Substitutions in a minibinder against ClpS

The binder covered a largely helical face of the ATP-dependent Clp protease adapter protein ClpS, where a patch of hydrophobic side chains lay beside a loop and several acidic residues. Nothing was measured in the laboratory: all structures and effects on binding were predicted by a model.

Target sequence: MPKTQTLEQTKLSEPKMYKVILLNDDVTTMDFVIEILMNIFHQNLEKASQTMLEIHHNGSGICGIYTQEIALSKQKKVMDAAKLANFPLQAKVEEE

Starting minibinder, 79 residues: GLVSRRVPLSQLGRVKGYSEAEKRALRRASAYLSKRYPPDVEVQELVAELGGAKIAIVLVRGRFHIFREDRPYFRLRFR

Structure prediction before any mutation:
Amino acid sequence: MPKTQTLEQTKLSEPKMYKVILLNDDVTTMDFVIEILMNIFHQNLEKASQTMLEIHHNGSGICGIYTQEIALSKQKKVMDAAKLANFPLQAKVEEE
Amino acid sequence: GLVSRRVPLSQLGRVKGYSEAEKRALRRASAYLSKRYPPDVEVQELVAELGGAKIAIVLVRGRFHIFREDRPYFRLRFR
Repeated sequence: MPKTQTLEQTKLSEPKMYKVILLNDDVTTMDFVIEILMNIFHQNLEKASQTMLEIHHNGSGICGIYTQEIALSKQKKVMDAAKLANFPLQAKVEEE
Repeated sequence: GLVSRRVPLSQLGRVKGYSEAEKRALRRASAYLSKRYPPDVEVQELVAELGGAKIAIVLVRGRFHIFREDRPYFRLRFR
């Protein structure tokens, strides 16, 4: 079957892109954040370490930029992993 | 950006060019990990800065460890 339904909301304009942003907190551990960045956002060790330090230094950091459905899916994966690990880590989705 | 190296654990921190503070973080990593892993296990090491102090980030067998140059090993909070 054709995939026409998956394109319905973009047929009148360019696809909008969304940032997934992690927020700093004082409970989540740094190694957990690196794990999230590597496993969910597919950053290598060097990039994940850099992003983690950026979040720590600036209060937040961009993990990746995706279409809306993918950004929301990655946000949910972060929130589910944090809940399972009992961390207050928050991810936000923001239009670019 | 940040640069990592892959070495056997027995060679952790022996790459030339580390500052004394970086070496302190890497020596803490070596002391901790040598009690838990054989000397020939591959590690991936890198150094960075956190709050004015040098840190070592070490990946071994899929697990991350972060060591500060100025304190004993403790799992670091994100704060």

In the starting design, the binder's strands lay across target M30, I34 and L45. Its N-terminal loop met target E46, S49 and Q50, while its C-terminal tail followed the target loop from D25 to T29, held by backbone hydrogen bonds. Each substitution below was made in the binder, on the best design so far.

In the modelled complex, F64→Y bound about as favorably as the starting design, which stayed in place. Like phenylalanine, the tyrosine on the fourth strand rested against target I34, E35, M38 and L45, so its hydroxyl apparently added little. Elsewhere, binder R77 stopped packing against target V27.

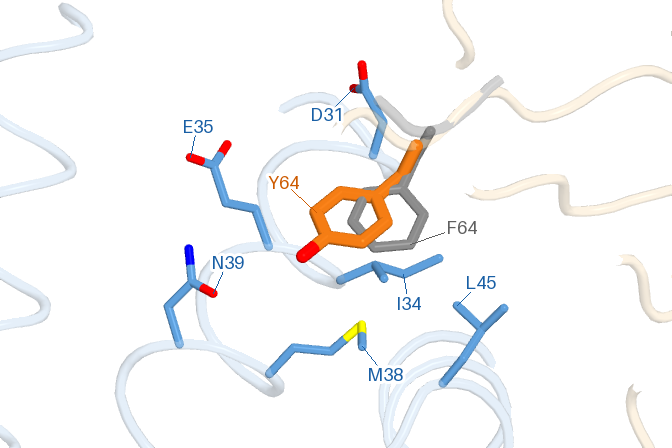
F64→Y near target I34, E35, M38 and L45, with the old side chain gray, the new one orange and target residues blue. The close-ups each come from a single predicted structure, whose polar contacts are dashed; some don't hold up in repeat predictions, and the text doesn't count them.

For R77→S, the predicted outcome was a loss of affinity. This tail arginine had lain against target V27 and hydrogen-bonded to its backbone, whereas the serine variant could not be placed reliably. Serine was probably too short to reach the same partner.

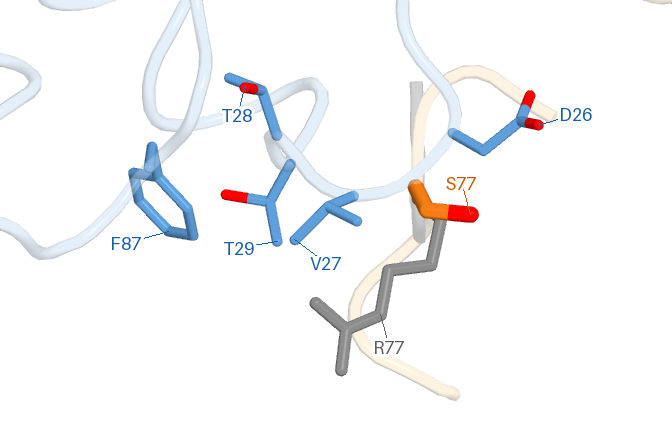
R77→S near target D26, V27 and T28.

Predicted binding was preserved under L76→Y, which was not carried forward. The tail kept its backbone hydrogen bond with target M30 but lost the leucine's packing against that residue, suggesting that the side-chain contact mattered little.

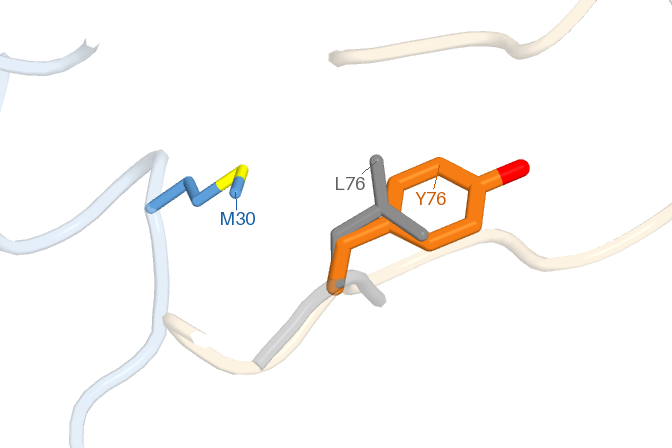
L76→Y beside target M30.

The I57→Y design was expected to bind far worse than the best design so far. Isoleucine on the third strand had made a hydrophobic contact with target I34, and with tyrosine the model found no dependable arrangement. The larger ring may not have fitted between the sheet and the target.

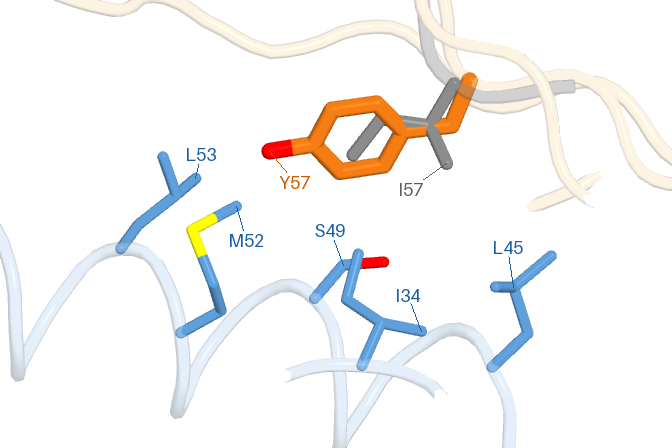
I57→Y near target I34, L45, M52 and L53.

L76→S seemed neutral in the predictions and was set aside. Serine only grazed target T29 and M30, without leucine's packing or backbone bond to M30. Binder R75 also let go of target T29, and binder R77 ceased packing against target V27. A new salt bridge from binder R79 to target D26 may have offset these losses.

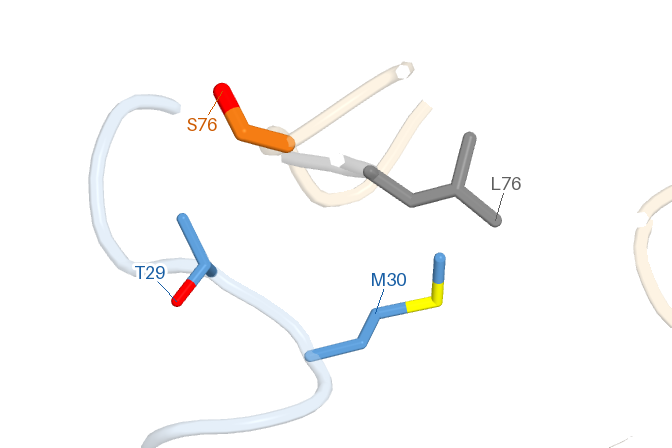
L76→S beside target T29 and M30.

With L50→F, computed binding was essentially unchanged, and leucine stayed. Both side chains reached target M30, L53 and H56 from the second strand, so this site seemed to accept either hydrophobic shape. The backbone bond between binder R79 and target D25 was lost.

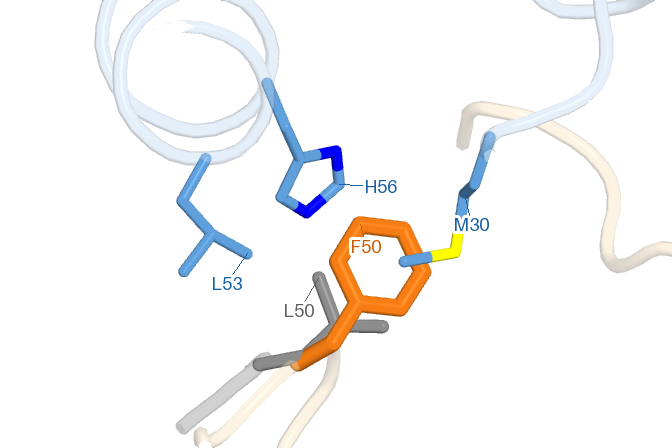
L50→F near target M30, L53 and H56.

In the modelled complex, F78→L bound far more favorably and became the best design so far. Phenylalanine in the tail had nestled among target N24, T28, V33, M52, I55 and H56. Leucine gave up packing against T28 and H56, but kept the rest, along with the hydrogen bonds from its backbone to both. New hydrogen bonds ran from the backbones of binder S4 and R79 to target E46 and N24, respectively, while binder R77 lost its packing against target V27. The smaller, branched side chain probably fitted this hydrophobic pocket with less strain.

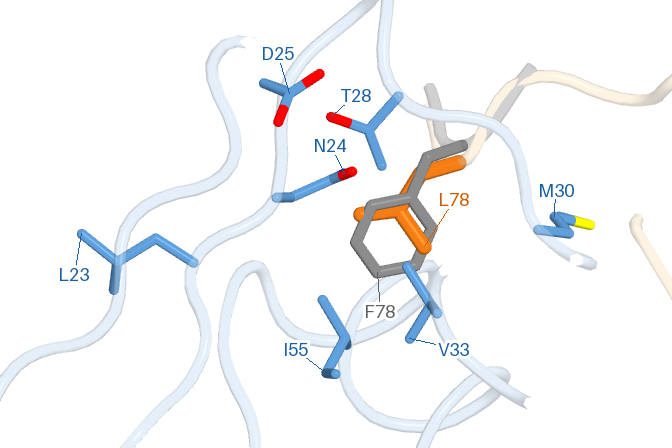
F78→L among target N24, T28, M30, V33 and I55.

For V3→Y, made with L78 in place, the prediction was no real change in affinity, and valine was retained. Either residue in this N-terminal loop only brushed target E46, leaving the larger ring little to contribute.

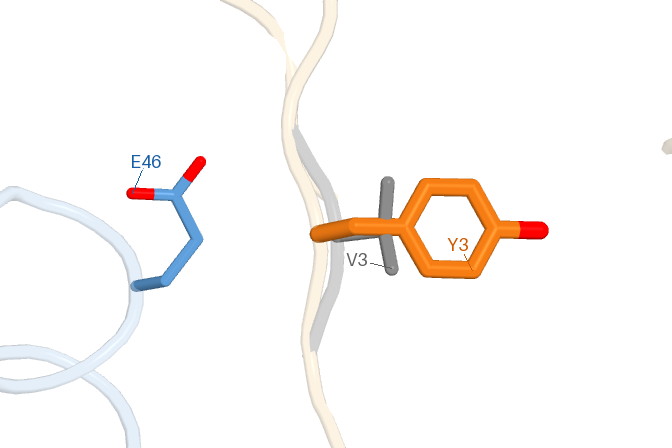
V3→Y near target E46.

Predicted binding was severely impaired under L46→R. The binder's second-strand leucine had rested against target L45, and the arginine variant had no trustworthy placement. Putting a long, charged side chain into a contact between leucines was the likely cost, even with acidic target E46 nearby.

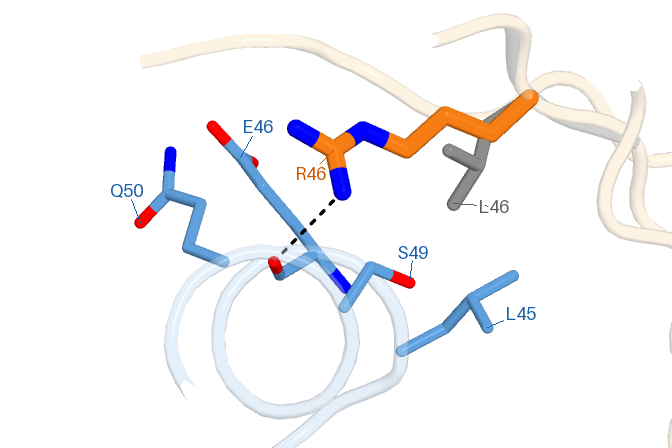
Binder L46→R near target L45, E46, S49 and Q50.

The E49→K design was expected to bind about as well as the best design so far and was not kept. Glutamate and lysine on the second strand both made only marginal contact with target L53 and H57, which may explain why reversing the charge mattered so little.

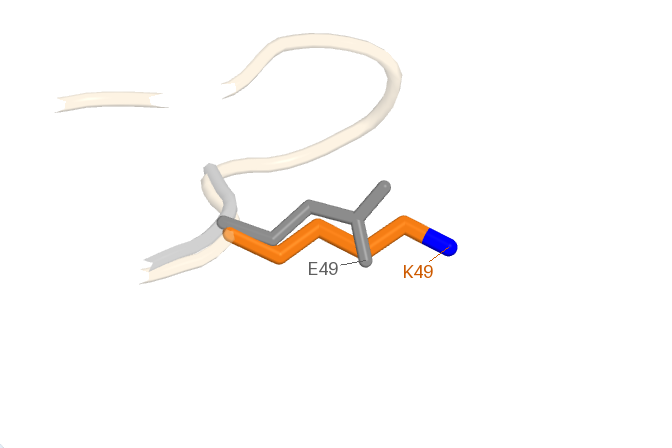
E49→K, with no target residue close enough to be drawn.

E45→F appeared to help predicted binding greatly, and it joined L78 in the best design so far. The second-strand glutamate had had no steady contact with the target, and phenylalanine only skimmed target L45. Binder L46 gained packing against target E46, and binder R77 regained it against target V27. These modest changes did not explain so large a gain. Removing a negative charge near an acidic surface, or favoring the strand conformation, might have contributed.

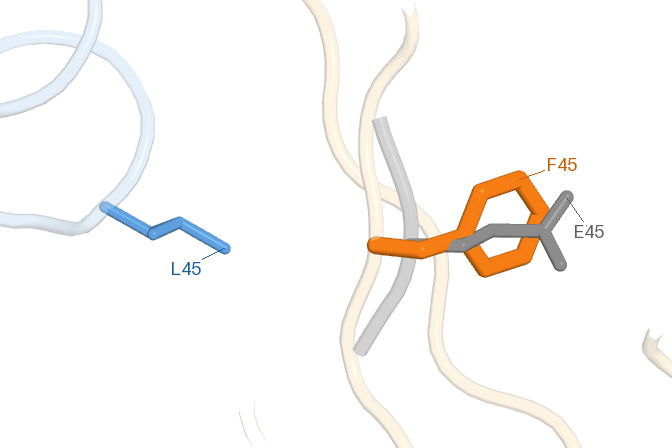
Binder E45→F near target L45.

With S4→D, computed binding was much weaker than in the best design so far. Serine in the N-terminal loop had hydrogen-bonded to target E46 through both side chain and backbone. Aspartate kept the backbone bond and the packing, but replaced the hydroxyl with a negative charge close to that glutamate, probably causing repulsion. Binder R77 again lost its packing against target V27.

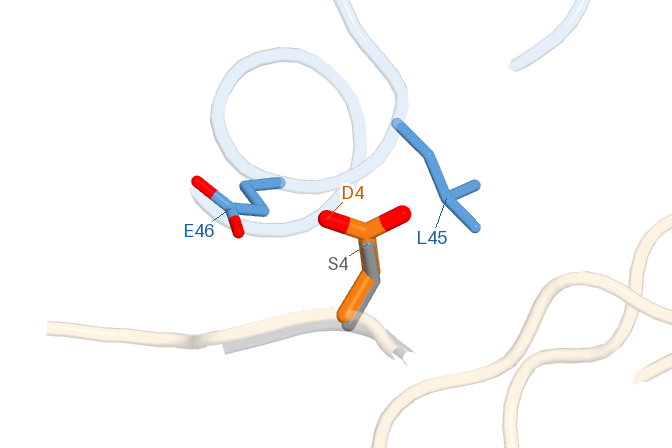
S4→D near target L45 and E46.

In the modelled complex, L76→P bound less favorably than the best design so far. Proline retained both the packing and the backbone bond with target M30, so the contacts did not account for the loss. Its ring may have restricted the tail's backbone in a way that tyrosine and serine had not.

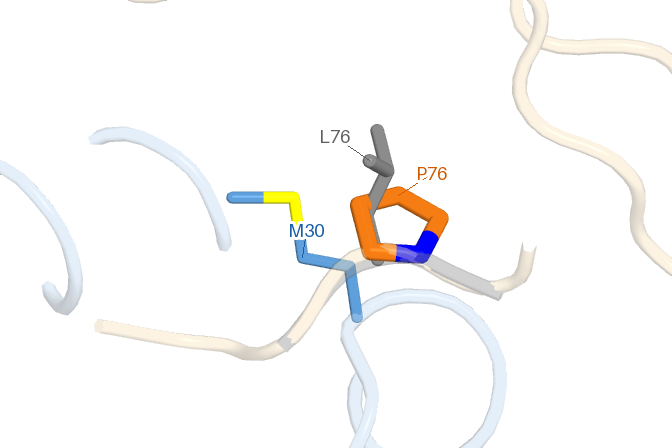
L76→P beside target M30.

For A48→W, the predicted outcome was a large loss of affinity. Alanine on the second strand had scarcely reached target L53, whereas tryptophan pressed against it. Despite the added contact, the bulky ring may have kept the sheet from seating properly.

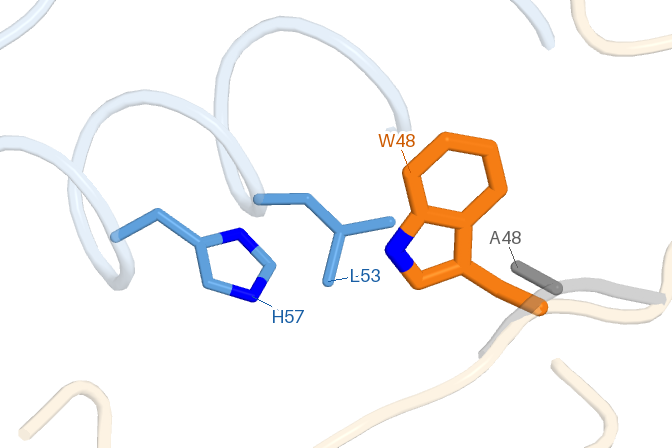
A48→W near target L53 and H57.

Predicted binding improved under F64→V, which was carried forward with F45 and L78. In the best design so far, phenylalanine had touched target D31, I34, E35, M38 and L45. Valine no longer reached M38 or L45, but its backbone gained a hydrogen bond to E35. Binder R63 also formed a salt bridge with target E35, and binder L59 picked up packing against target L45. Unlike tyrosine, the compact valine may have let the fourth strand settle closer to the target helix.

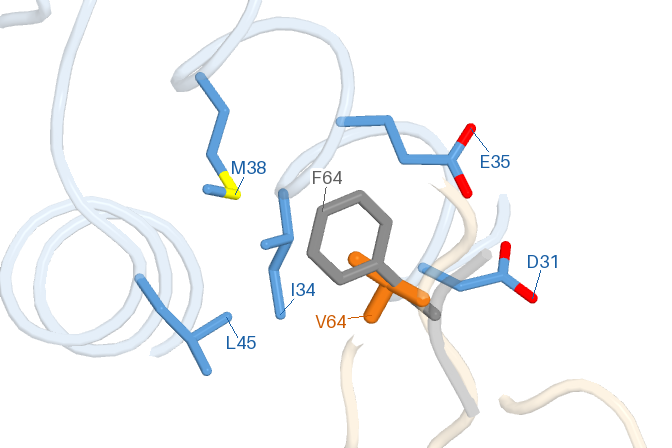
F64→V near target D31, I34, E35, M38 and L45.

The L76→W design was expected to bind about the same as the best design so far, so leucine remained. Tryptophan kept the packing and backbone bond with target M30, further suggesting that side-chain size mattered little here.

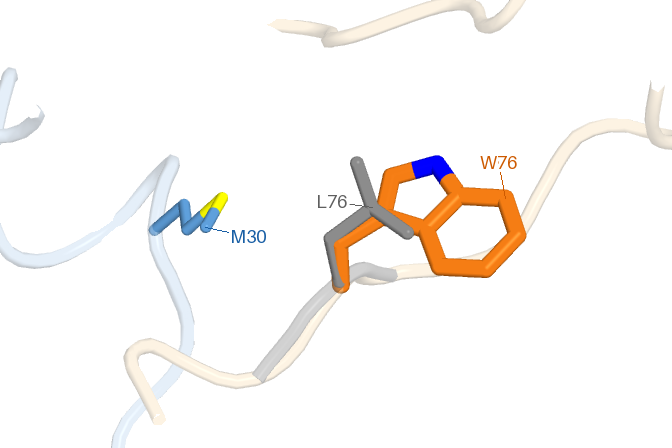
L76→W beside target M30.

The best design overall was E45→F/F64→V/F78→L. It was predicted to bind far better than the start, and its interface was modelled with confidence.

Final sequence: GLVSRRVPLSQLGRVKGYSEAEKRALRRASAYLSKRYPPDVEVQFLVAELGGAKIAIVLVRGRVHIFREDRPYFRLRLR

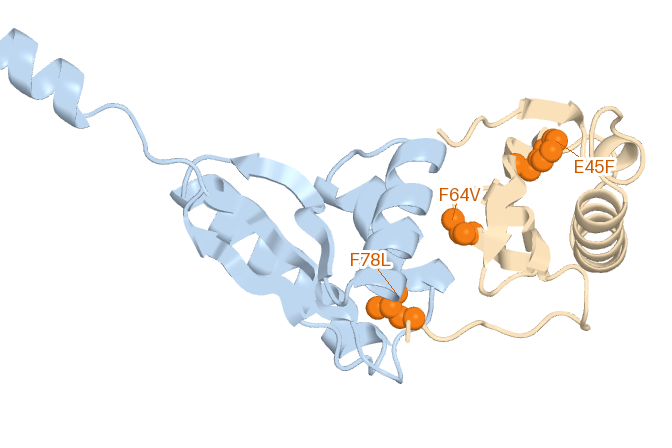
The final complex, with the target pale blue, the binder pale orange and the side chains of E45→F/F64→V/F78→L as orange spheres.

Against this face of ClpS, the predictions favored hydrophobic side chains of fitting size over sheer bulk. They preferred leucine to phenylalanine at binder position 78, in the pocket lined by target V33, M52 and I55, and valine to an aromatic ring at position 64, beside target I34 and E35. They also favored keeping binder L46 and I57 against target L45 and I34, respectively, and a small residue at binder position 48. At the edge of the interface, phenylalanine was strongly preferred to glutamate at binder position 45, for reasons that remained uncertain.

Around that core, the favored design kept a hydrogen-bond donor at binder position 4 facing target E46, and an arginine at position 77 reaching the target loop. Its tail was held by backbone hydrogen bonds, and binder R63 and R75 paired with target E35 and D31, though neither arginine was itself varied. Binder positions 3, 49 and 50 tolerated the substitutions tried, as did 76 apart from proline. Besides that proline, the predictions argued against large rings at binder positions 48 and 57, a charge at 46, an acid at 4 and a short side chain at 77.